Side-chain replacements in a minibinder against S-adenosylmethionine decarboxylase

The target is the S-adenosylmethionine decarboxylase proenzyme from Cyanophyceae.

Target sequence: MQSYPVGDTPLVPVGRHCILELYDCPTHLLNNPVFIKQALEEAAKVAKSTLLSEVTHHFEPYGVTGLALLAESHISIHTWPEYGYIAVDIFTCGEYAEPEKACKYLVQAFQASSHTLLTLPRGKLSPEIQKRLEESLVLQVAEC

Starting binder sequence: GNEDIMLMIIVLLMDMAMMADVYQEIDDNTSGDDPEDQAKLALLKHLLKVSAPNLDRLRGALQ

Structure prediction before any mutation:
């Protein structure tokens, strides 16, 4: 019962989860909730996603959390200005979303000296099929 | 307001849950010696660990 050897078609991932860390960013950008809100708006546009709403919260004395709610997805940003560090999560659905481009935008916008990016497919695929999709370098996303 | 903070907490918990799910999926399917898998597992573990202080900040912001 655990296996799915038979089925209509192998599932394409329904979404992509991009996990982006930015390092050694200028402190003043990371502690500015207005700038972070603007960066979220632009990131959603670059990802070709529809922005529904956004909220930001500034922690005293340092730090901002920002959230952009997108149609069936989201972008979240958490900053630690005291370390020059930002954690970003972008989850997008749909064939036309371009979350990796939003990640590239954020690297530039926050002037990160270095970054890490991990892109994970989200969907129920067999391990063998998932491996083949990863070897093709780009995963196709089923419409959500 | 509290509503905004609660929304941020919910989304953070969802992101942490998604990362934990991917961690488990890789851990279940890895040979144990694949350096790429081990790097992904280490990164996910780090990301989950650094999410805890952020969750604490958000909870502290509730009234």
């Amino acid at each position: 019962m655990q296996s799915y050897p038979v089925g209509d078609t192998p599932l394409v991932p329904v979404g992509r989860h991009c996990i982006l860390e930015l390092y050694d960013c200028p402190t003043h950008l990371l502690n500015n909730p207005v700038f972070i809100k603007q960066a979220l708006e632009e990131a959603a546009k670059v990802a070709k996603s529809t922005l529904l709403s956004e909220v930001t919260h500034h922690f005293e004395p340092y730090g901002v959390t920002g959230l952009a709610l997108l149609a069936e997805s989201h972008i979240s940003i958490h900053t630690w200005p005291e370390y020059g560090y930002i954690a970003v999560d972008i989850f997008t659905c749909g064939e036309y979303a371009e979350p990796e481009k939003a990640c590239k935008y954020l690297v530039q916008a926050f002037q990160a000296s270095s970054h890490t990016l991990l892109t994970l497919p989200r969907g129920k695929l067999s391990p063998e099929i998932q491996k083949r999709l990863e070897e093709s370098l780009v995963l196709q996303v089923a419409e959500c | 307001g509290n509503e905004d903070i609660m929304l941020m907490i919910i989304v953070l918990l969802m992101d942490m849950a998604m990362m934990a799910d991917v961690y488990q999926e890789i851990d279940d399917n890895t040979s144990g010696d694949d350096p790429e898998d081990q790097a992904k597992l280490a990164l996910l573990k780090h990301l989950l660990k650094v999410s805890a202080p952020n969750l604490d900040r958000l909870r502290g912001a509730l009234q």

All structures and binding changes described here are computed predictions, not laboratory measurements.

The first step changes Leu7 to Tyr in the binder's first helix, where the leucine rests against target Leu67. The predicted effect is reduced target engagement relative to the incumbent, the best design so far, and Leu7 stays. The variant has no reliable pose, so it is only an inference that the larger, more polar ring fits poorly here.

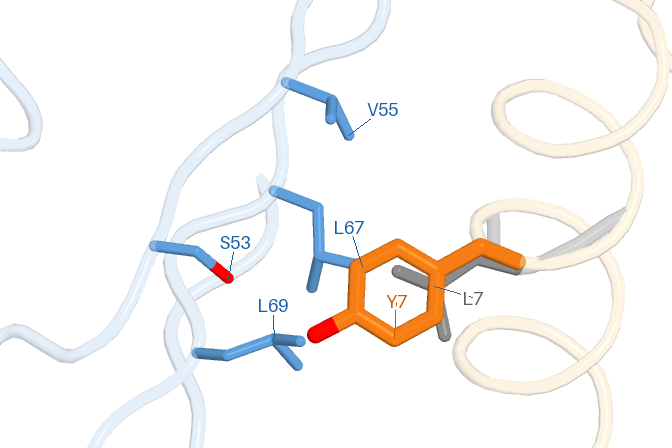
Leu7 to Tyr, overlaid on the incumbent's pose, with the old side chain gray, the new one orange, and target Ser53, Val55, Leu67 and Leu69 blue. The close-ups each come from a single predicted structure, whose polar contacts are dashed; the text goes by what most predictions agree on, which may be fewer bonds.

The second step changes Arg57 to Val in the binder's second helix. The arginine lies against target Phe59 and Trp80 and hydrogen bonds to the backbone of Thr79. Relative to the incumbent, predicted binding deteriorates sharply, and Arg57 is kept. No dependable pose emerges, but valine is presumably too short to cover both rings, and its side chain cannot donate a hydrogen bond.

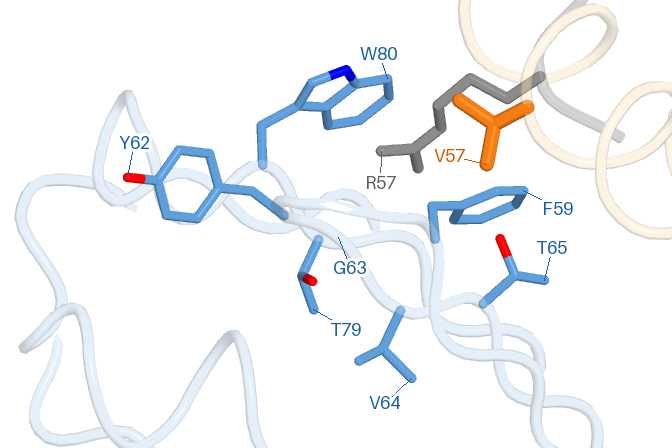
Arg57 to Val, overlaid on the incumbent's pose, near target Phe59, Thr79 and Trp80.

The third step changes the same Arg57 to Glu. Upon this replacement, the complex is predicted to form far less readily, so arginine remains. Again the binder cannot be placed with confidence. Glutamate is longer than valine and polar, yet it is no hydrogen bond donor either, which suggests that the site favors arginine's reach and its flat, donor-rich tip.

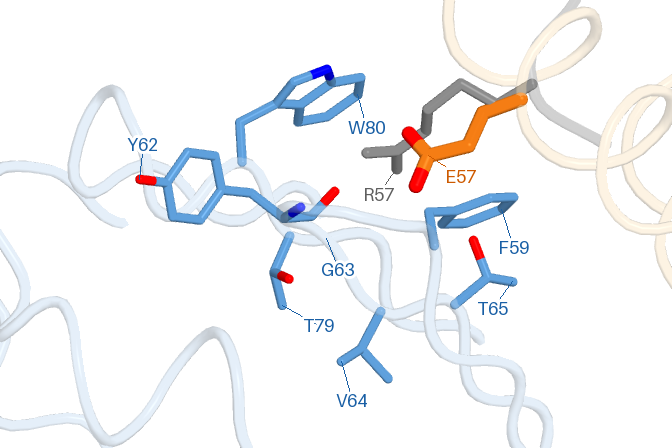
Arg57 to Glu, overlaid on the incumbent's pose, near target Phe59, Thr79 and Trp80.

The fourth step changes Asp4 to Tyr near the start of the first helix, where the aspartate touches target Val55. Should the binder carry this tyrosine, its affinity is expected to fall steeply, and Asp4 stays. An aromatic ring beside a valine may look attractive, but without a trustworthy pose the contacts cannot explain the loss.

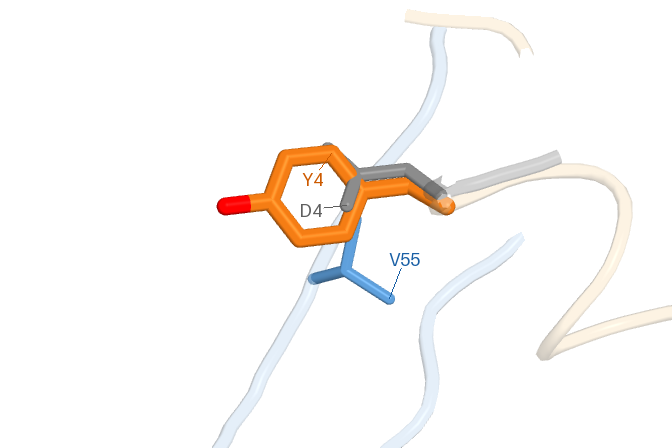
Asp4 to Tyr beside target Val55.

The fifth step changes Val22 to Gly, further along the first helix, where the valine meets target Leu120 and Arg122. Set against the incumbent, the variant is predicted to bind much more tightly, and it takes over. Glycine only grazes those two residues, so added contact at this position is not the explanation. Removing a branched side chain may relieve crowding and let the helix settle better.

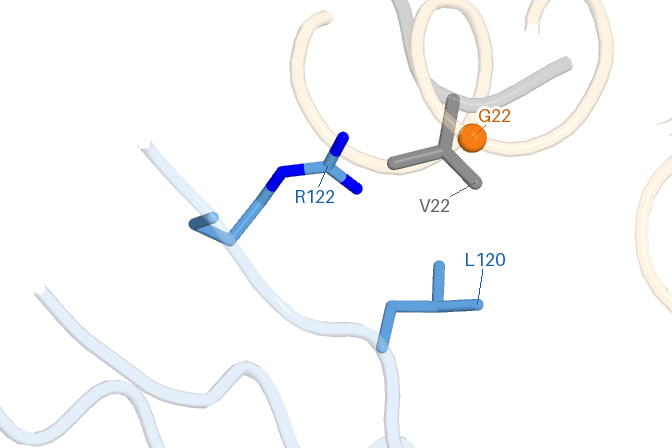
Val22 to Gly beside target Leu120 and Arg122.

The sixth step changes Ala61 to Thr late in the second helix, where the alanine sits against target His57. After this replacement, the modelled binder holds far more loosely, and Ala61 is retained. Threonine still touches His57, so the contacts leave the drop unexplained. Its branching next to the backbone may suit neither the space nor the helix.

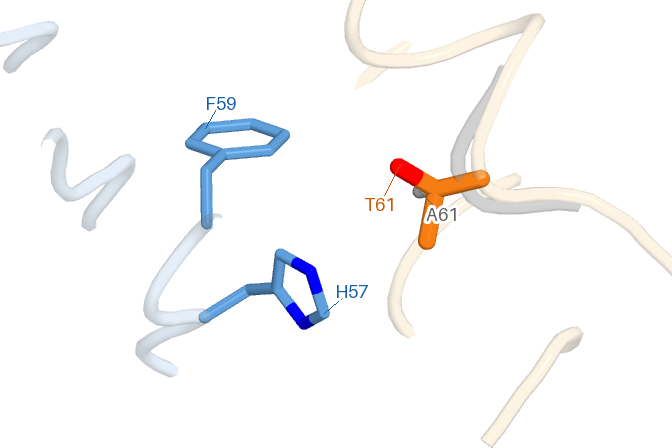
Ala61 to Thr beside target His57 and Phe59.

The seventh step changes Leu43 to Phe in the second helix, where the leucine touches target Leu118. Predicted target engagement improves, and Phe43 joins Gly22 in the incumbent. The ring keeps Leu118 and also reaches target Glu21 and Thr116. Nearby, binder His46 gains packing and a hydrogen bond with target Glu21, and binder Val50 meets target Tyr85. The broader side chain probably covers these strands more fully and helps seat the helix.

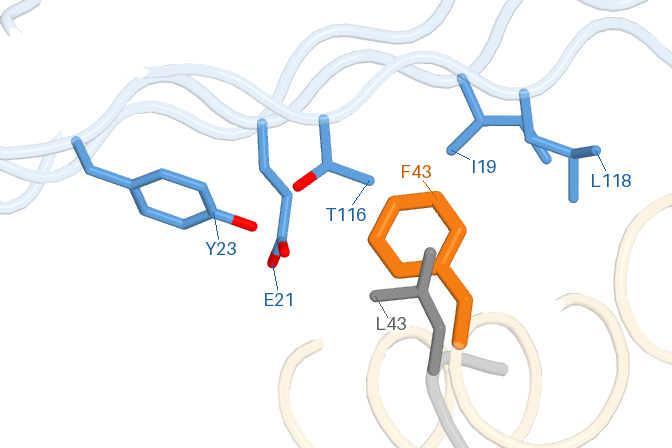
Leu43 to Phe among target Ile19, Glu21, Thr116 and Leu118.

The eighth step changes Leu47 to Arg, one helical turn onward, where the leucine lies on target Ile19 and Glu21. Relative to the incumbent, computed binding improves, and Arg47 is carried forward. It preserves both contacts, adds target Ala87, hydrogen bonds to the backbone of Leu20 and Val88, and forms salt bridges with Glu21 and Asp89. Binder Phe43 also comes to touch target Ile19. The likely lesson is that arginine's stem can stand in for leucine while its charged tip satisfies an acidic patch.

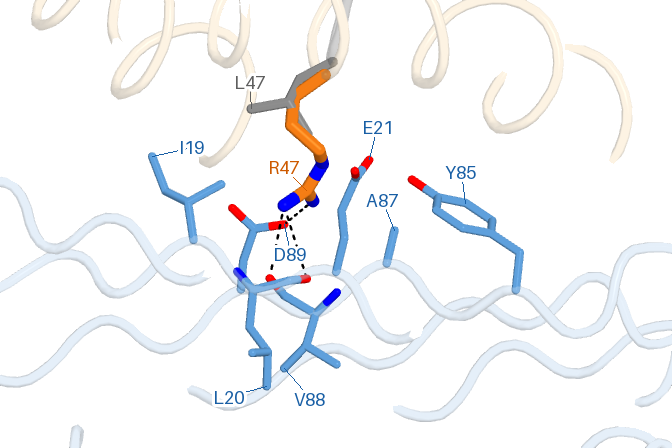
Leu47 to Arg among target Ile19, Leu20, Glu21, Ala87, Val88 and Asp89.

The ninth step changes Leu7 to Val, returning to the first helix's contact with target Leu67. Upon this replacement, the modelled complex forms about as readily, and the incumbent stands. Valine scarcely reaches Leu67, so close packing here seems dispensable. Taken with the tyrosine result, this suggests that the position accepts a smaller side chain more easily than a bulky one.

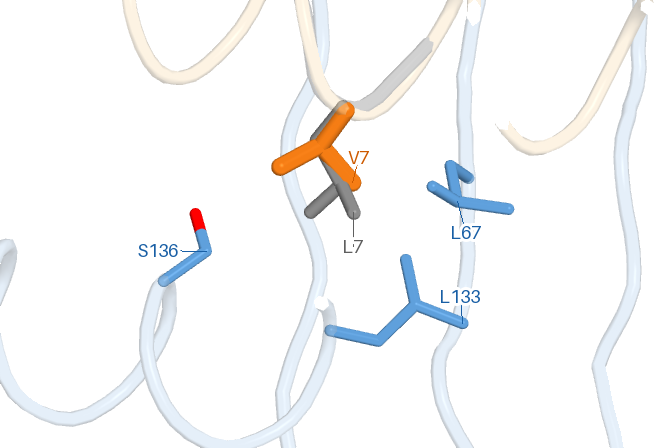
Leu7 to Val, with the incumbent overlaid on the variant's pose, near target Leu67, Leu133 and Ser136.

The tenth step changes Ile5 to Thr in the first helix, where the isoleucine leans on target His57. Should the binder carry threonine, its affinity is expected to hold roughly steady, so Ile5 stays. Threonine makes no lasting contact with the target. The lost packing probably matters little, perhaps because binder Met8 and Ala61 also touch His57.

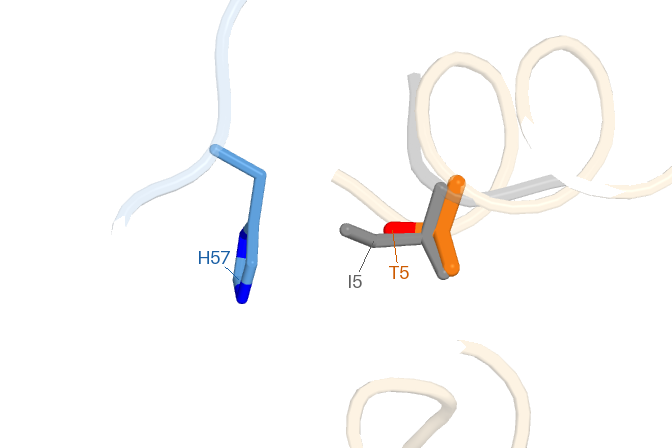
Ile5 to Thr beside target His57.

The eleventh step changes Ala61 to Ser, at the second helix's contact with target His57. Variant and incumbent are predicted to bind about equally, and alanine is kept. Serine maintains the packing and adds a hydrogen bond to His57, which may merely replace one made with water. Since a hydroxyl is tolerated, threonine's extra methyl group is the likelier cause of its loss, although it was tried in an earlier incumbent.

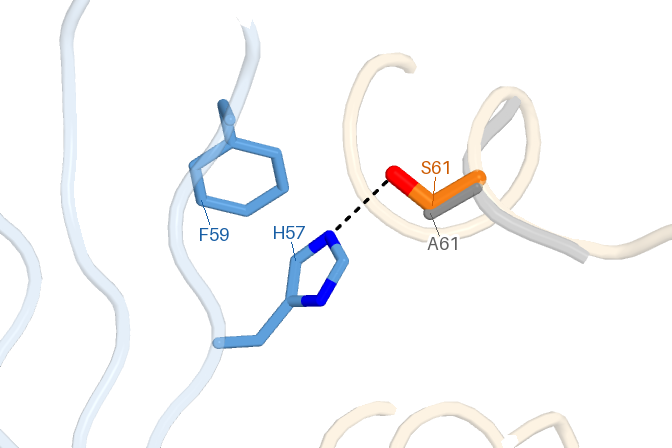
Ala61 to Ser beside target His57 and Phe59.

The twelfth step changes Met14 to Arg in the middle of the first helix, where the methionine touches Leu137 on a target helix. After this replacement, the binder is predicted to hold much as before, and Met14 remains. Arginine lies against target Phe91 instead, apparently trading one contact for another of similar worth. Unlike binder Arg47, it finds no salt bridge.

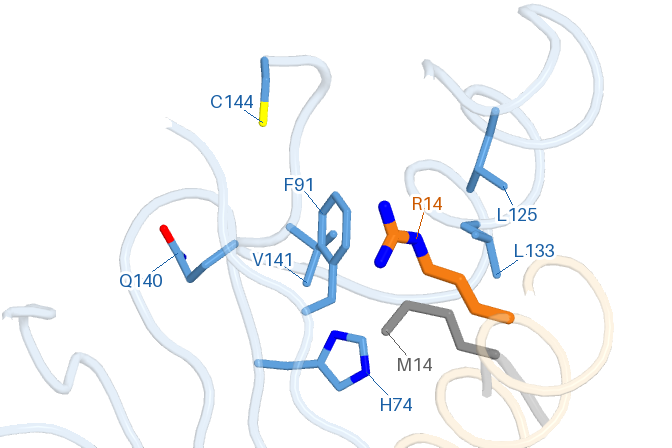
Met14 to Arg near target His74, Phe91, Leu133 and Gln140.

The thirteenth step changes Val11 to Phe in the first helix, where the valine contacts target Leu67 and His74. Predicted target engagement is comparable to the incumbent's, and Val11 stays. The ring keeps both partners and adds target Leu69, but binder Asp15 loses its packing against His74. Gain and loss may cancel.

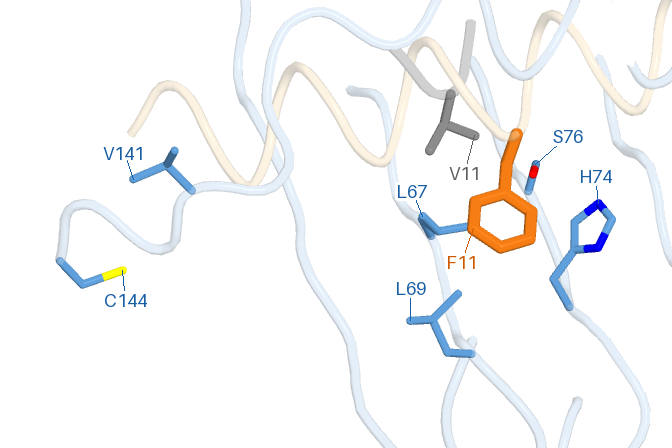
Val11 to Phe among target Leu67, Leu69, His74 and Ser76.

The fourteenth step changes Arg47 to Tyr, at the second-helix position that bridges target Glu21 and Asp89. Relative to the incumbent, predicted binding deteriorates, and Arg47 is kept. Tyrosine touches target Ile19 and Asp89 and hydrogen bonds to the latter, but the salt bridges and backbone bonds disappear. Contacts shift elsewhere too, including loss of the bond from binder Asp15 to target Ser76. A neutral hydroxyl seems a poor substitute for a positive charge between two acids.

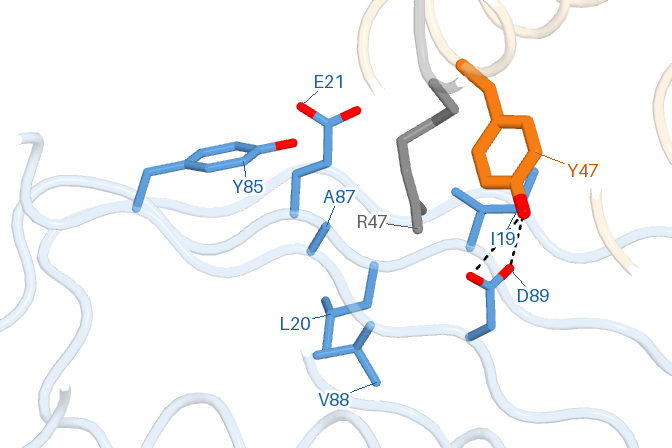
Arg47 to Tyr among target Ile19, Glu21, Ala87 and Asp89.

The fifteenth step changes Asp15 to Thr in the first helix. The aspartate hydrogen bonds to target His74 and Ser76 but sits close to the like charge of target Asp89. Upon this replacement, the complex is predicted to form about as readily, and Asp15 remains. Threonine touches Asp89 and makes neither bond, while binder Met18 loses target His17 and binder Arg47 loses its bond to target Leu20. Relief from charge repulsion plausibly offsets these losses.

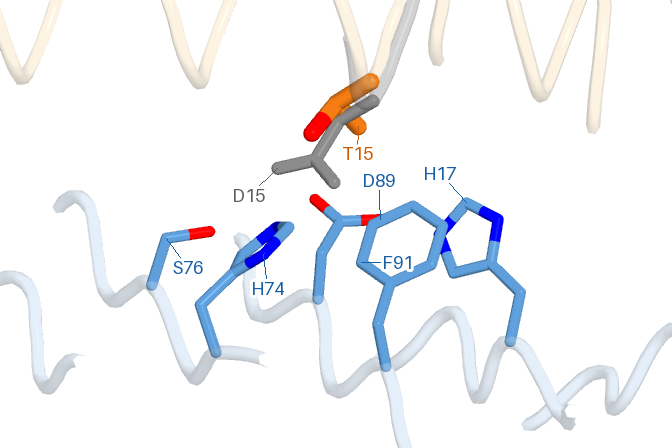
Asp15 to Thr among target His17, His74, Ser76 and Asp89.

The sixteenth step changes Arg47 to Phe, again at the binder's link to target Glu21 and Asp89. Should the binder carry phenylalanine, its affinity is expected to fall, so arginine stays. The ring lies against target Ile19, Glu21, Ala87 and Val88 without any polar bonds, and binder His46 loses its packing against Glu21. Together with leucine and tyrosine, this suggests that filling the site is worth less than matching its charge and backbone groups.

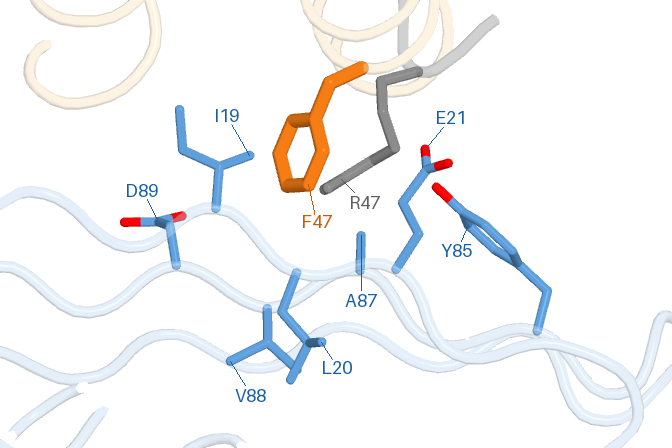
Arg47 to Phe among target Ile19, Glu21, Ala87, Val88 and Asp89.

The best design of the series combines Val22 to Gly, Leu43 to Phe and Leu47 to Arg. It is predicted to bind far better than the start, and its interface is modelled with confidence. It also shows a salt bridge from binder Asp21 to target Arg122 that the starting design lacks.

Final binder sequence: GNEDIMLMIIVLLMDMAMMADGYQEIDDNTSGDDPEDQAKLAFLKHRLKVSAPNLDRLRGALQ

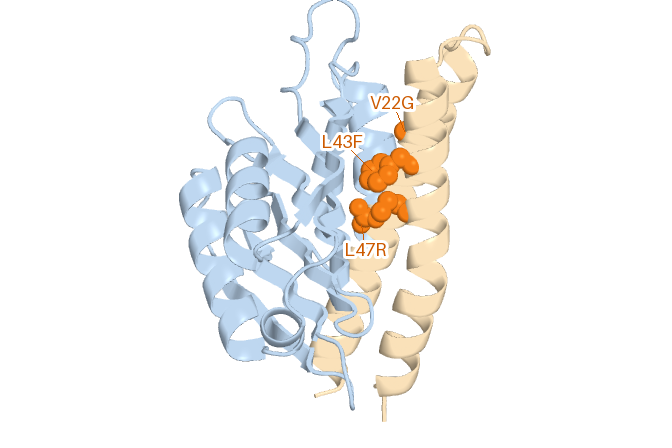
The whole final complex, with the target pale blue, the binder pale orange and the replacements at positions 22, 43 and 47 shown as orange spheres.

Against this target, the predictions favor two helices laid over the strands and anchored by two binder arginines. Arg47 pairs with target Glu21 and Asp89 and bonds to the nearby backbone, while Arg57 covers target Phe59 and Trp80 and bonds to the backbone of Thr79. They also favor a broad aromatic ring at binder position 43, over target Thr116 and Leu118, and glycine rather than valine at position 22, facing target Leu120 and Arg122. Binder position 61 does best with a small, unbranched residue such as alanine or serine. Binder Met8, Asn54 and Leu58 also line the interface, though no step tests them.

The predictions disfavor uncharged replacements at binder position 47, valine or glutamate at 57, threonine at 61, and tyrosine at 4 or 7. They are largely indifferent to valine at 7 and to the replacements tried at 5, 11, 14 and 15, so an added or lost contact along that stretch of the first helix need not change predicted binding.